Interviewer: What surface does the binder cover on this bacterial protein-tyrosine phosphatase?

Designer: It spans several loops and an adjacent helix, a mix of exposed hydrophobic side chains and acidic groups. The binder is a 67-residue minibinder with three helices.

Interviewer: Here is the target: MADTKTILIVCTGNSCRSPMAEGLLKKALQDAGRLNTEVISAGVIAVDGSVVSEHSIEAMSEIGIDISGYRTSALTADLIRKADIILVMEKIHLFSVTDMVPEAKEKTFLLREFAADEANPAADPAVPDPIGRPPEYYKRCRDLLQKATEEIFKKL

And the starting binder: DRRRRRRFLGLTKKEMEYYELYRRFRRAVKKVAKELSKSGGSGEEIEALERIYGVFERFVERKLEAA

Folding the sequences together gives this model.
């Protein structure tokens, strides 16, 4: 088992996708009694201290996970350096992370590729942004992230 | 250094031009988001800005993948 201490999950705004992924992975770790692993999230254009999307809060509440108290964090070089593993939603986020901290390339992965089995690679590894869409798009995103984080947890 | 950044990102010269455009847009959007947050701007304005940024992200990503 890898000796991973901090997992940073990155999306564009830290308001929709990465908070859901953070909550899902935290829940999996908590349920397994794994208290040594920190999960945090940030957004490429996020400002510190904003709120998570109501649709994301509702989608997560349906599966018993409360993210209503989460606040957004700006993606910074300090957070990137702190992380042992960085999981991003789309390839453009990987470029943004690597541009900020070039040496982070070796610990930065597309979330769905990191989750994927080599025998069954994802055809489209992106996690599409649900922002501005009806609530069912957030629930589809949650389901996609839930499946991915279950597999990611097994690799931790 | 643009050359060093190009090498670490694995981009062709043309792809790097699109990525530099993305970097400038990202900087501008972050500044506007920060100013809106300070002035008590609504969450709707920040969400709208994020939606527009997302369109630009996808546009640039397609250009970086078109090889």
């Amino acid at each position: 088992m890898a000796d991973t201490k901090t997992i940073l999950i990155v999306c564009t705004g830290n308001s929709c996708r990465s908070p859901m992924a953070e909550g899902l992975l935290k829940k999996a770790l908590q349920d397994a009694g794994r208290l040594n692993t920190e999960v945090i999230s940030a957004g490429v254009i996020a400002v510190d201290g904003s709120v998570v999307s109501e649709h994301s809060i509702e989608a997560m509440s349906e599966i018993g996970i409360d993210i209503s108290g989460y606040r957004t964090s700006a993606l910074t070089a300090d957070l990137i350096r702190k992380a042992d593993i960085i999981l991003v939603m789309e390839k453009i986020h990987l470029f943004s992370v690597t541009d900020m901290v070039p040496e982070a390339k070796e610990k930065t992965f597309l979330l769905r590729e990191f989750a994927a089995d080599e025998a069954n690679p994802a055809a489209d590894p992106a996690v599409p942004d649900p922002i501005g869409r009806p609530p069912e798009y957030y629930k589809r995103c949650r389901d996609l992230l839930q499946k991915a984080t279950e597999e990611i947890f097994k690799k931790l | 250094d643009r050359r060093r950044r190009r090498r670490f990102l694995g981009l062709t010269k043309k792809e790097m031009e699109y990525y530099e455009l993305y970097r400038r847009f990202r900087r501008a959007v972050k500044k506007v988001a920060k100013e809106l947050s300070k002035s008590g701007g609504s969450g709707e304005e920040i969400e709208a800005l994020e939606r527009i940024y997302g369109v630009f992200e996808r546009f640039v990503e397609r250009k970086l993948e078109a090889a």

How should we read the results?

Designer: The structures and binding effects may be plausible, but all are computed, not measured. Each mutant is compared with the parent sequence, the best binder so far. Mutated residues are the binder's, and the partners they touch are the target's.

Interviewer: What about E50M with R58I?

Designer: Glu50 lies against Gly13, Ile45 and Ile131 near Asp129, hydrogen-bonding to Ser15 and the Gly13 backbone. Arg58 grazes Glu90. The mutant is predicted to bind worse. Met50 keeps only the isoleucines, and Ile58 has no steady partner. A poorer fit against the Gly13 loop may contribute.

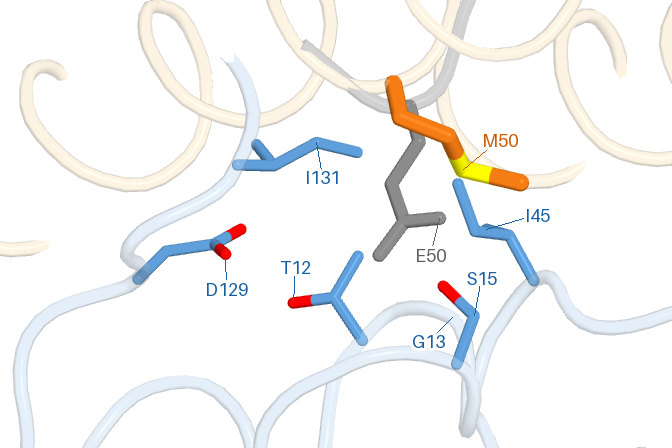
E50M near target Gly13, Ser15, Ile45 and Ile131, with the old side chain gray, the new one orange and target residues blue. In every panel, a dashed line is a polar contact in that particular model; some don't hold up in repeat predictions, and the text doesn't count them.

Interviewer: And R23Q with R51E?

Designer: Arg23 forms a salt bridge with Asp99, and Arg51 rests on Ile131. The pair is predicted to be neutral, so the parent sequence stays. Gln23 hardly reaches Asp99, while Glu51 lies against Ile131 and Gly132. Neither positive charge appears essential.

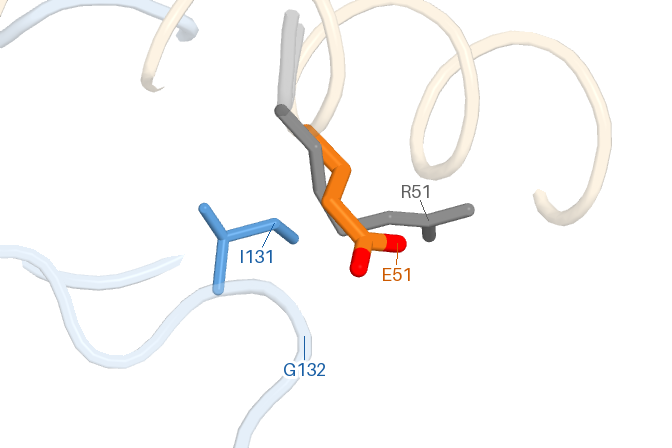
R51E beside target Ile131 and Gly132.

Interviewer: What does E57D do?

Designer: Glu57 hydrogen-bonds to Thr12 and His93 and touches Ile92, close to Glu90. Predicted affinity decreases. Asp57 retains only the Ile92 contact. The charge is unchanged, so the shorter side chain probably cannot reach its polar partners.

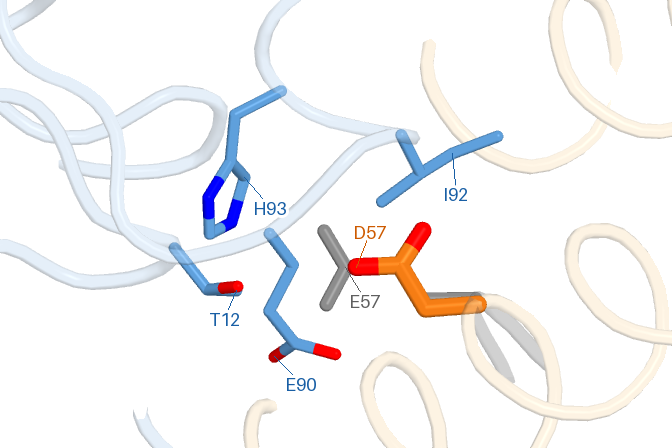
E57D among target Thr12, Glu90, Ile92 and His93.

Interviewer: How about S37F?

Designer: Ser37, on the second helix, just brushes Val47. The mutation is predicted to be beneficial and enters the parent sequence. Phe37 spreads over Val47, Gly49 and Ser50. Glycine leaves the backbone exposed, so a broad ring can plausibly cover loop surface that serine cannot.

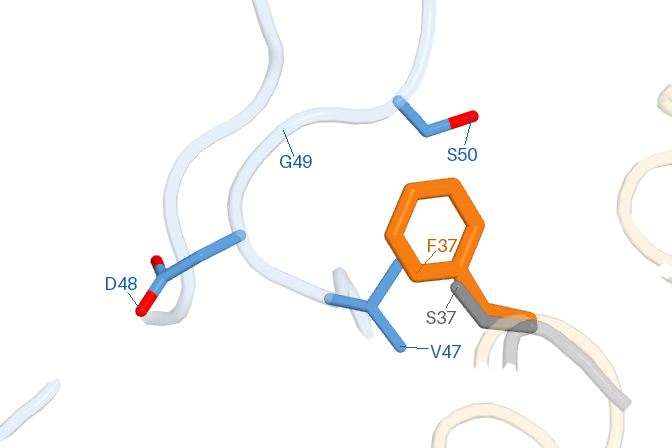
S37F at the target loop from Val47 to Ser50.

Interviewer: Next, L11F with Y53F?

Designer: Leu11, in a binder loop, touches Phe95, and Tyr53 sits on Thr12 and Ile45. This mutant ranks better, and both mutations are carried forward. The new rings keep the same partners, while binder Tyr19 gains a hydrogen bond to target Asp99. Aromatic packing at 11 or shedding a hydroxyl at 53 could help, but the two cannot be separated.

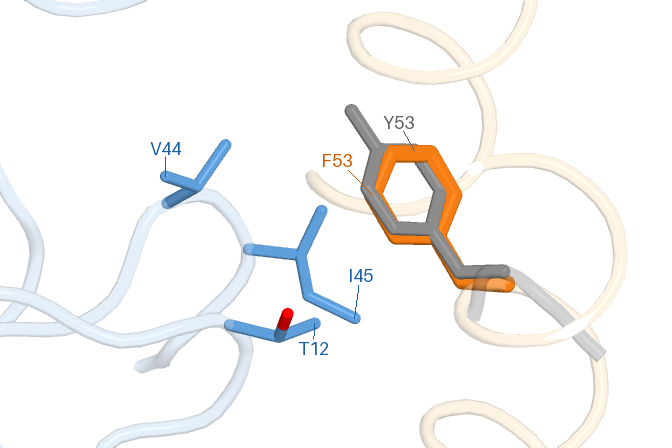
Y53F with target Thr12, Val44 and Ile45.

Interviewer: What happens with F11Y, F37M, E50A and R51S?

Designer: Phe11 meets Phe95, and Phe37 covers the Val47 loop. Glu50 bonds to Ser15, and Arg51 lies along Ile131 and Gly132. The combination is predicted to be harmful. Tyr11 and Met37 keep their partners, but Ala50 barely reaches the target and Ser51 loses Gly132. Thinner packing around Ile131 is a possible cause.

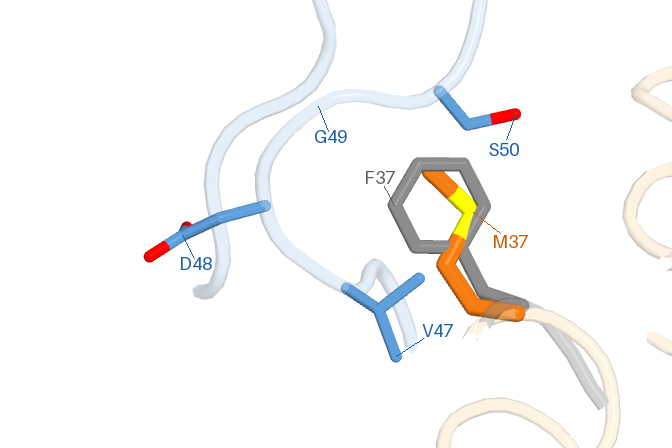
F37M over target Val47, Gly49 and Ser50.

Interviewer: And E57R with E61T?

Designer: Both glutamates sit near Glu90, with Glu57 hydrogen-bonded to Thr12 and Glu61 to the Lys91 backbone. The mutant ranks worse. Arg57 keeps the Thr12 bond and forms salt bridges with Glu90 and Asp129, but approaches Arg17. Thr61 only skims Ile92. Repulsion from Arg17 or the lost backbone bond may outweigh the new bridges.

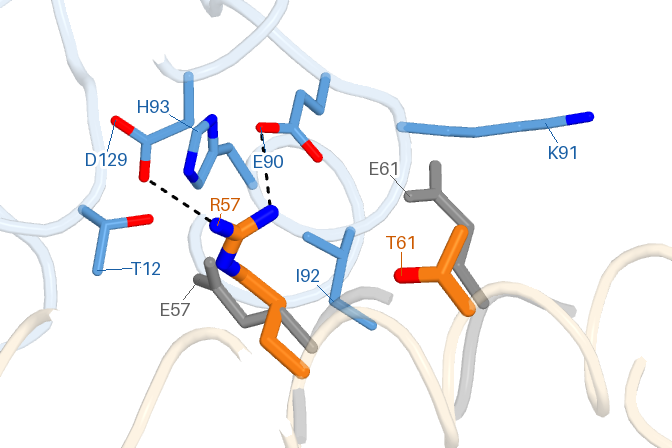
E57R and E61T near target Thr12, Glu90, Lys91 and Asp129.

Interviewer: What of R26S with K34V?

Designer: Arg26 touches Val44, hydrogen-bonds to Ser96 and pairs with Asp99, while Lys34 grazes Val47. Predicted affinity is about unchanged. Ser26 gives up the polar contacts, and Val34 settles onto Val47. Either Arg26 matters less than its contacts suggest, or the valine compensates.

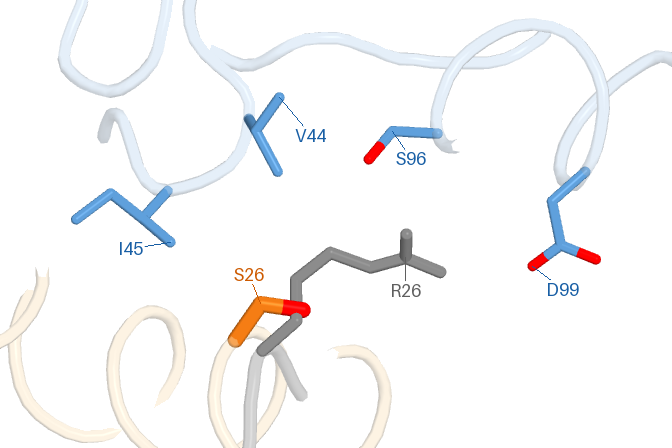
R26S with target Val44, Ser96 and Asp99.

Interviewer: Take R5N, F8Y, Y19N and A33S together.

Designer: Arg5 pairs with Asp99, and Phe8 lies on Thr98, Pro102 and Lys105. Tyr19 rests against Phe95 and Asp99, hydrogen-bonding to both. Ala33 brushes Ile45 and Val47. This mutant is predicted to bind far worse. Asn5 and Tyr8 lack steady contacts, Asn19 keeps only its packing on Phe95, and Ser33 changes little. Binder Phe11 also leaves Phe95, suggesting that this whole end loosens.

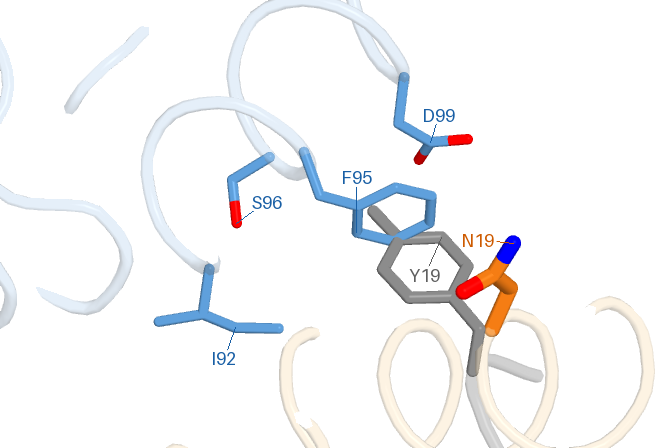
Y19N beside target Phe95, Ser96 and Asp99.

Interviewer: How do K34F and E47L fare?

Designer: Lys34 scarcely meets Val47, and Glu47 leans on Ile131. They are predicted to be harmless, without a gain. Phe34 and Leu47 make only glancing contacts, so the added hydrophobic surface probably goes unused.

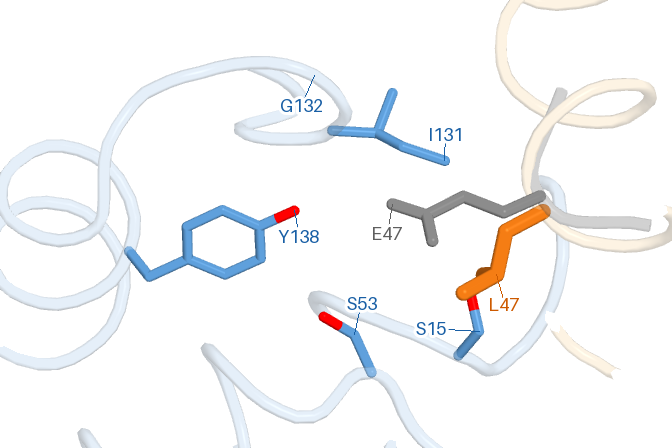
E47L near target Ser15, Ser53 and Ile131.

Interviewer: And Y22H, K30W, F53W and E57D?

Designer: Tyr22 touches Ile92 and bonds to Ser96. Lys30 and Phe53 rest on Ile45, and Phe53 and Glu57 meet Thr12. Predicted affinity decreases sharply. The mutant has no reliable modelled placement, so its contacts cannot be read. The tryptophans may crowd Ile45, and E57D is already unfavorable alone.

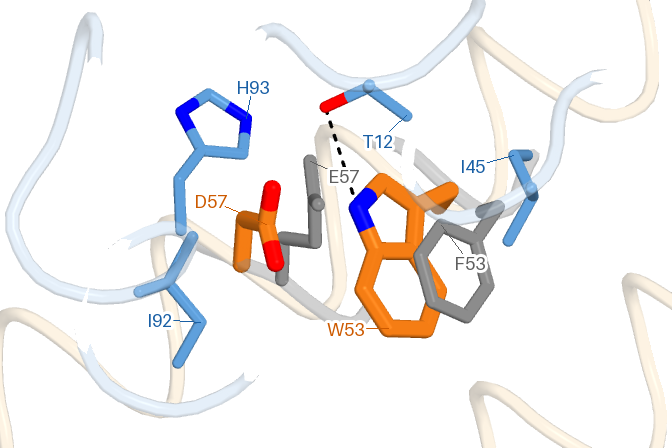
E57D and F53W with target Thr12, Ile45, Ile92 and His93.

Interviewer: What about R5F alone?

Designer: Arg5, on the first helix, makes a salt bridge with Asp99. The swap is predicted to be neutral, and Arg5 stays. Phe5 simply lies against Asp99, suggesting that the bridge is dispensable or that packing replaces it.

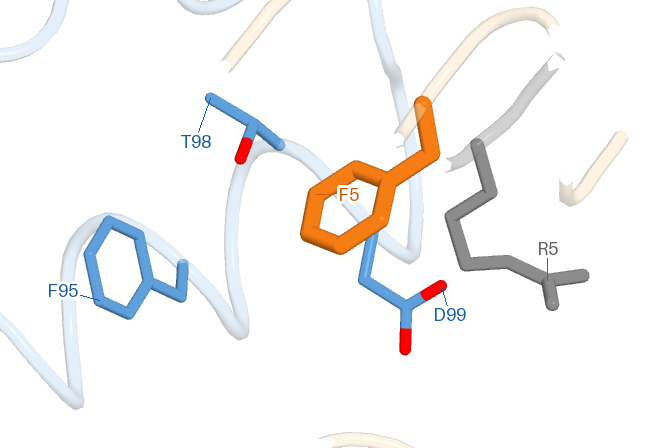
R5F near target Phe95, Thr98 and Asp99.

Interviewer: What comes of E50N with E57Q?

Designer: Glu50 contacts Gly13, Ser15, Ile45 and Ile131, while Glu57 contacts Thr12 and Ile92. The pair is predicted to be deleterious. Gln57 keeps its Thr12 hydrogen bond and adds one to Glu90, but Asn50 holds only Ile131. Lost packing at 50 is a likely contributor, though the charge at 57 could also matter.

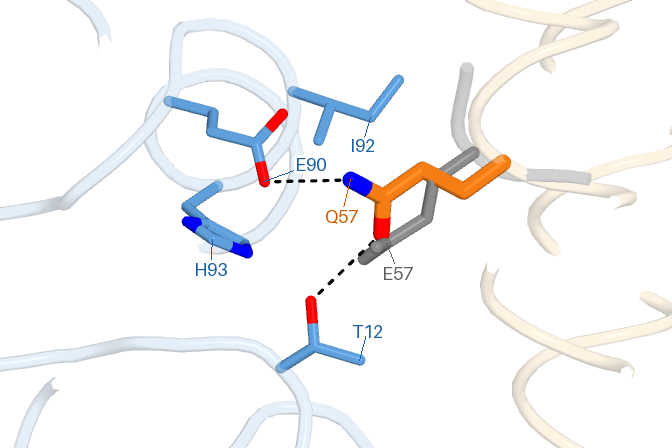
E57Q among target Thr12, Glu90 and Ile92.

Interviewer: Consider F8I, Y19N, E50R and L64D.

Designer: Phe8 covers Thr98, Pro102 and Lys105, Tyr19 and Leu64 both meet Phe95, and Glu50 bonds to Ser15. The mutant ranks far worse. Ile8 has no lasting contact, Asn19 loses its hydrogen bonds, and Asp64 leaves Phe95. Arg50 bridges to Asp129 but nears Arg17. Both mutants that replace Phe8 and Tyr19 together fare badly, which implicates that region without singling out either residue.

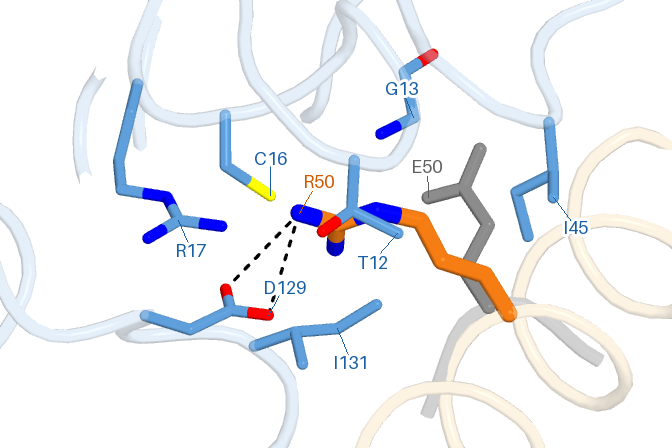
E50R near target Gly13, Arg17, Asp129 and Ile131.

Interviewer: And V29I with F37Y?

Designer: Val29 touches Ile45, and Phe37 covers Val47, Gly49 and Ser50. Predicted affinity holds about level, leaving the parent sequence in place. Both replacements keep those contacts, and Tyr37 adds a hydrogen bond to the Gly49 backbone. That bond may only replace one to water.

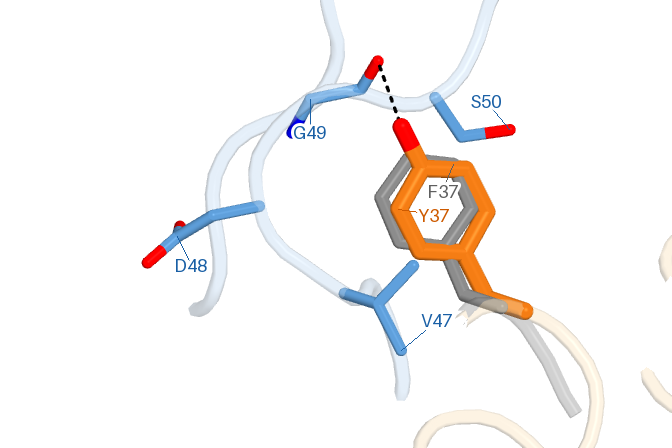
F37Y at target Val47, Gly49 and Ser50.

Interviewer: How about E50D with L64Q?

Designer: Glu50 reaches Gly13 and Ser15 as well as the isoleucines, and Leu64 sits against Phe95. The mutant is predicted to bind worse. Asp50 loses Gly13 and Ser15 and lies near the like-charged Asp129, while Gln64 has no stable partner. Either loss could be responsible.

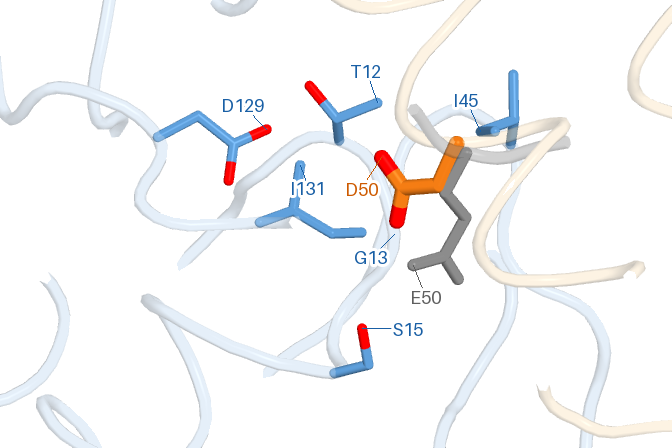
E50D with target Gly13, Ser15, Asp129 and Ile131.

Interviewer: What do R23E and E50L do?

Designer: Arg23 pairs with Asp99, and Glu50 combines packing with its Ser15 hydrogen bond. Together they are predicted to be neutral, even though Glu23 puts a negative charge beside Asp99. Leu50 loses the bond but still fits against Gly13, Ile45 and Ile131. Filling that space may matter more than bonding to Ser15.

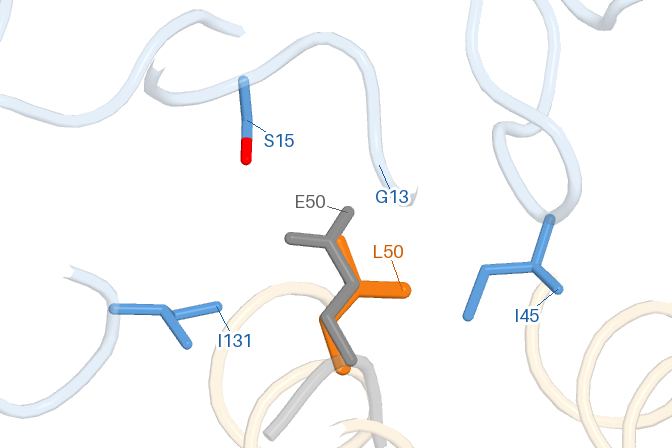
E50L among target Gly13, Ser15, Ile45 and Ile131.

Interviewer: And F8L, G43Q, R51K and E61M?

Designer: Phe8 lies on Thr98, Pro102 and Lys105, Gly43 has no steady partner, and Arg51 meets Ile131 and Gly132. Glu61 bonds to the Lys91 backbone near Glu90. The set is predicted to be helpful and becomes the parent sequence. Leu8 and Lys51 keep similar contacts, and Gln43 brushes Ser50 and Val51. Met61 nestles against Lys91, Ile92 and Phe95. Trading charge repulsion for hydrophobic packing is an appealing explanation, but no mutant isolates it.

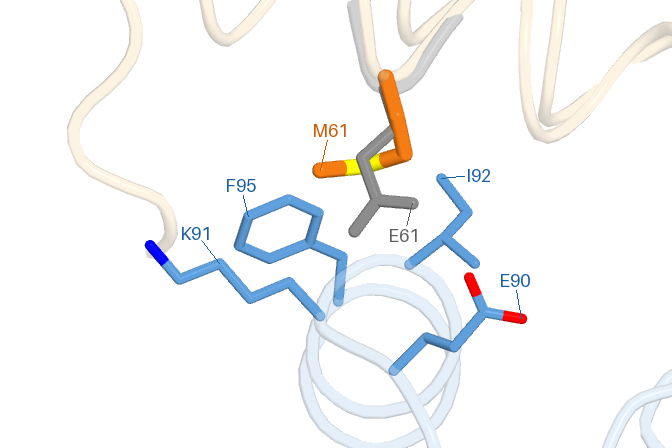
E61M beside target Glu90, Lys91, Ile92 and Phe95.

Interviewer: Which design is best overall?

Designer: That one, carrying F8L, L11F, S37F, G43Q, R51K, Y53F and E61M. It is predicted to bind far better than the start, with a confidently modelled interface: DRRRRRRLLGFTKKEMEYYELYRRFRRAVKKVAKELFKSGGSQEEIEALEKIFGVFERFVMRKLEAA

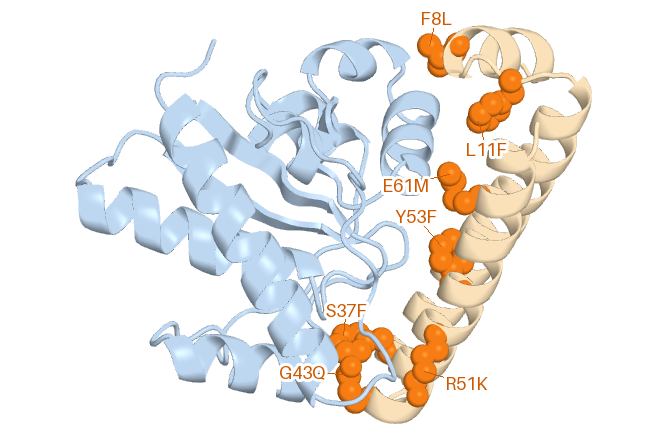
The final complex, with the target pale blue, the binder pale orange and side chains that differ from the start as orange spheres.

Interviewer: So what does this target want from a binder?

Designer: The predictions favor hydrophobic cover for the target helix around Ile92, Phe95 and Pro102, supplied by binder Leu8, Phe11, Met61 and Leu64, with Tyr19 adding hydrogen bonds. They favor an aromatic ring at binder position 37 over the target's Val47 loop, and Phe53 against target Thr12 and Ile45. Binder position 57 does best with glutamate, long enough to reach Thr12. Position 50 suits glutamate or apparently leucine, fitted against target Gly13, Ile45 and Ile131.

Individual salt bridges to target Asp99 look negotiable. The predictions argue against shortening binder residue 57 and, less directly, against small residues at 50, polar replacements at 19 or 64, arginines near target Arg17, and tryptophans crowded around target Ile45.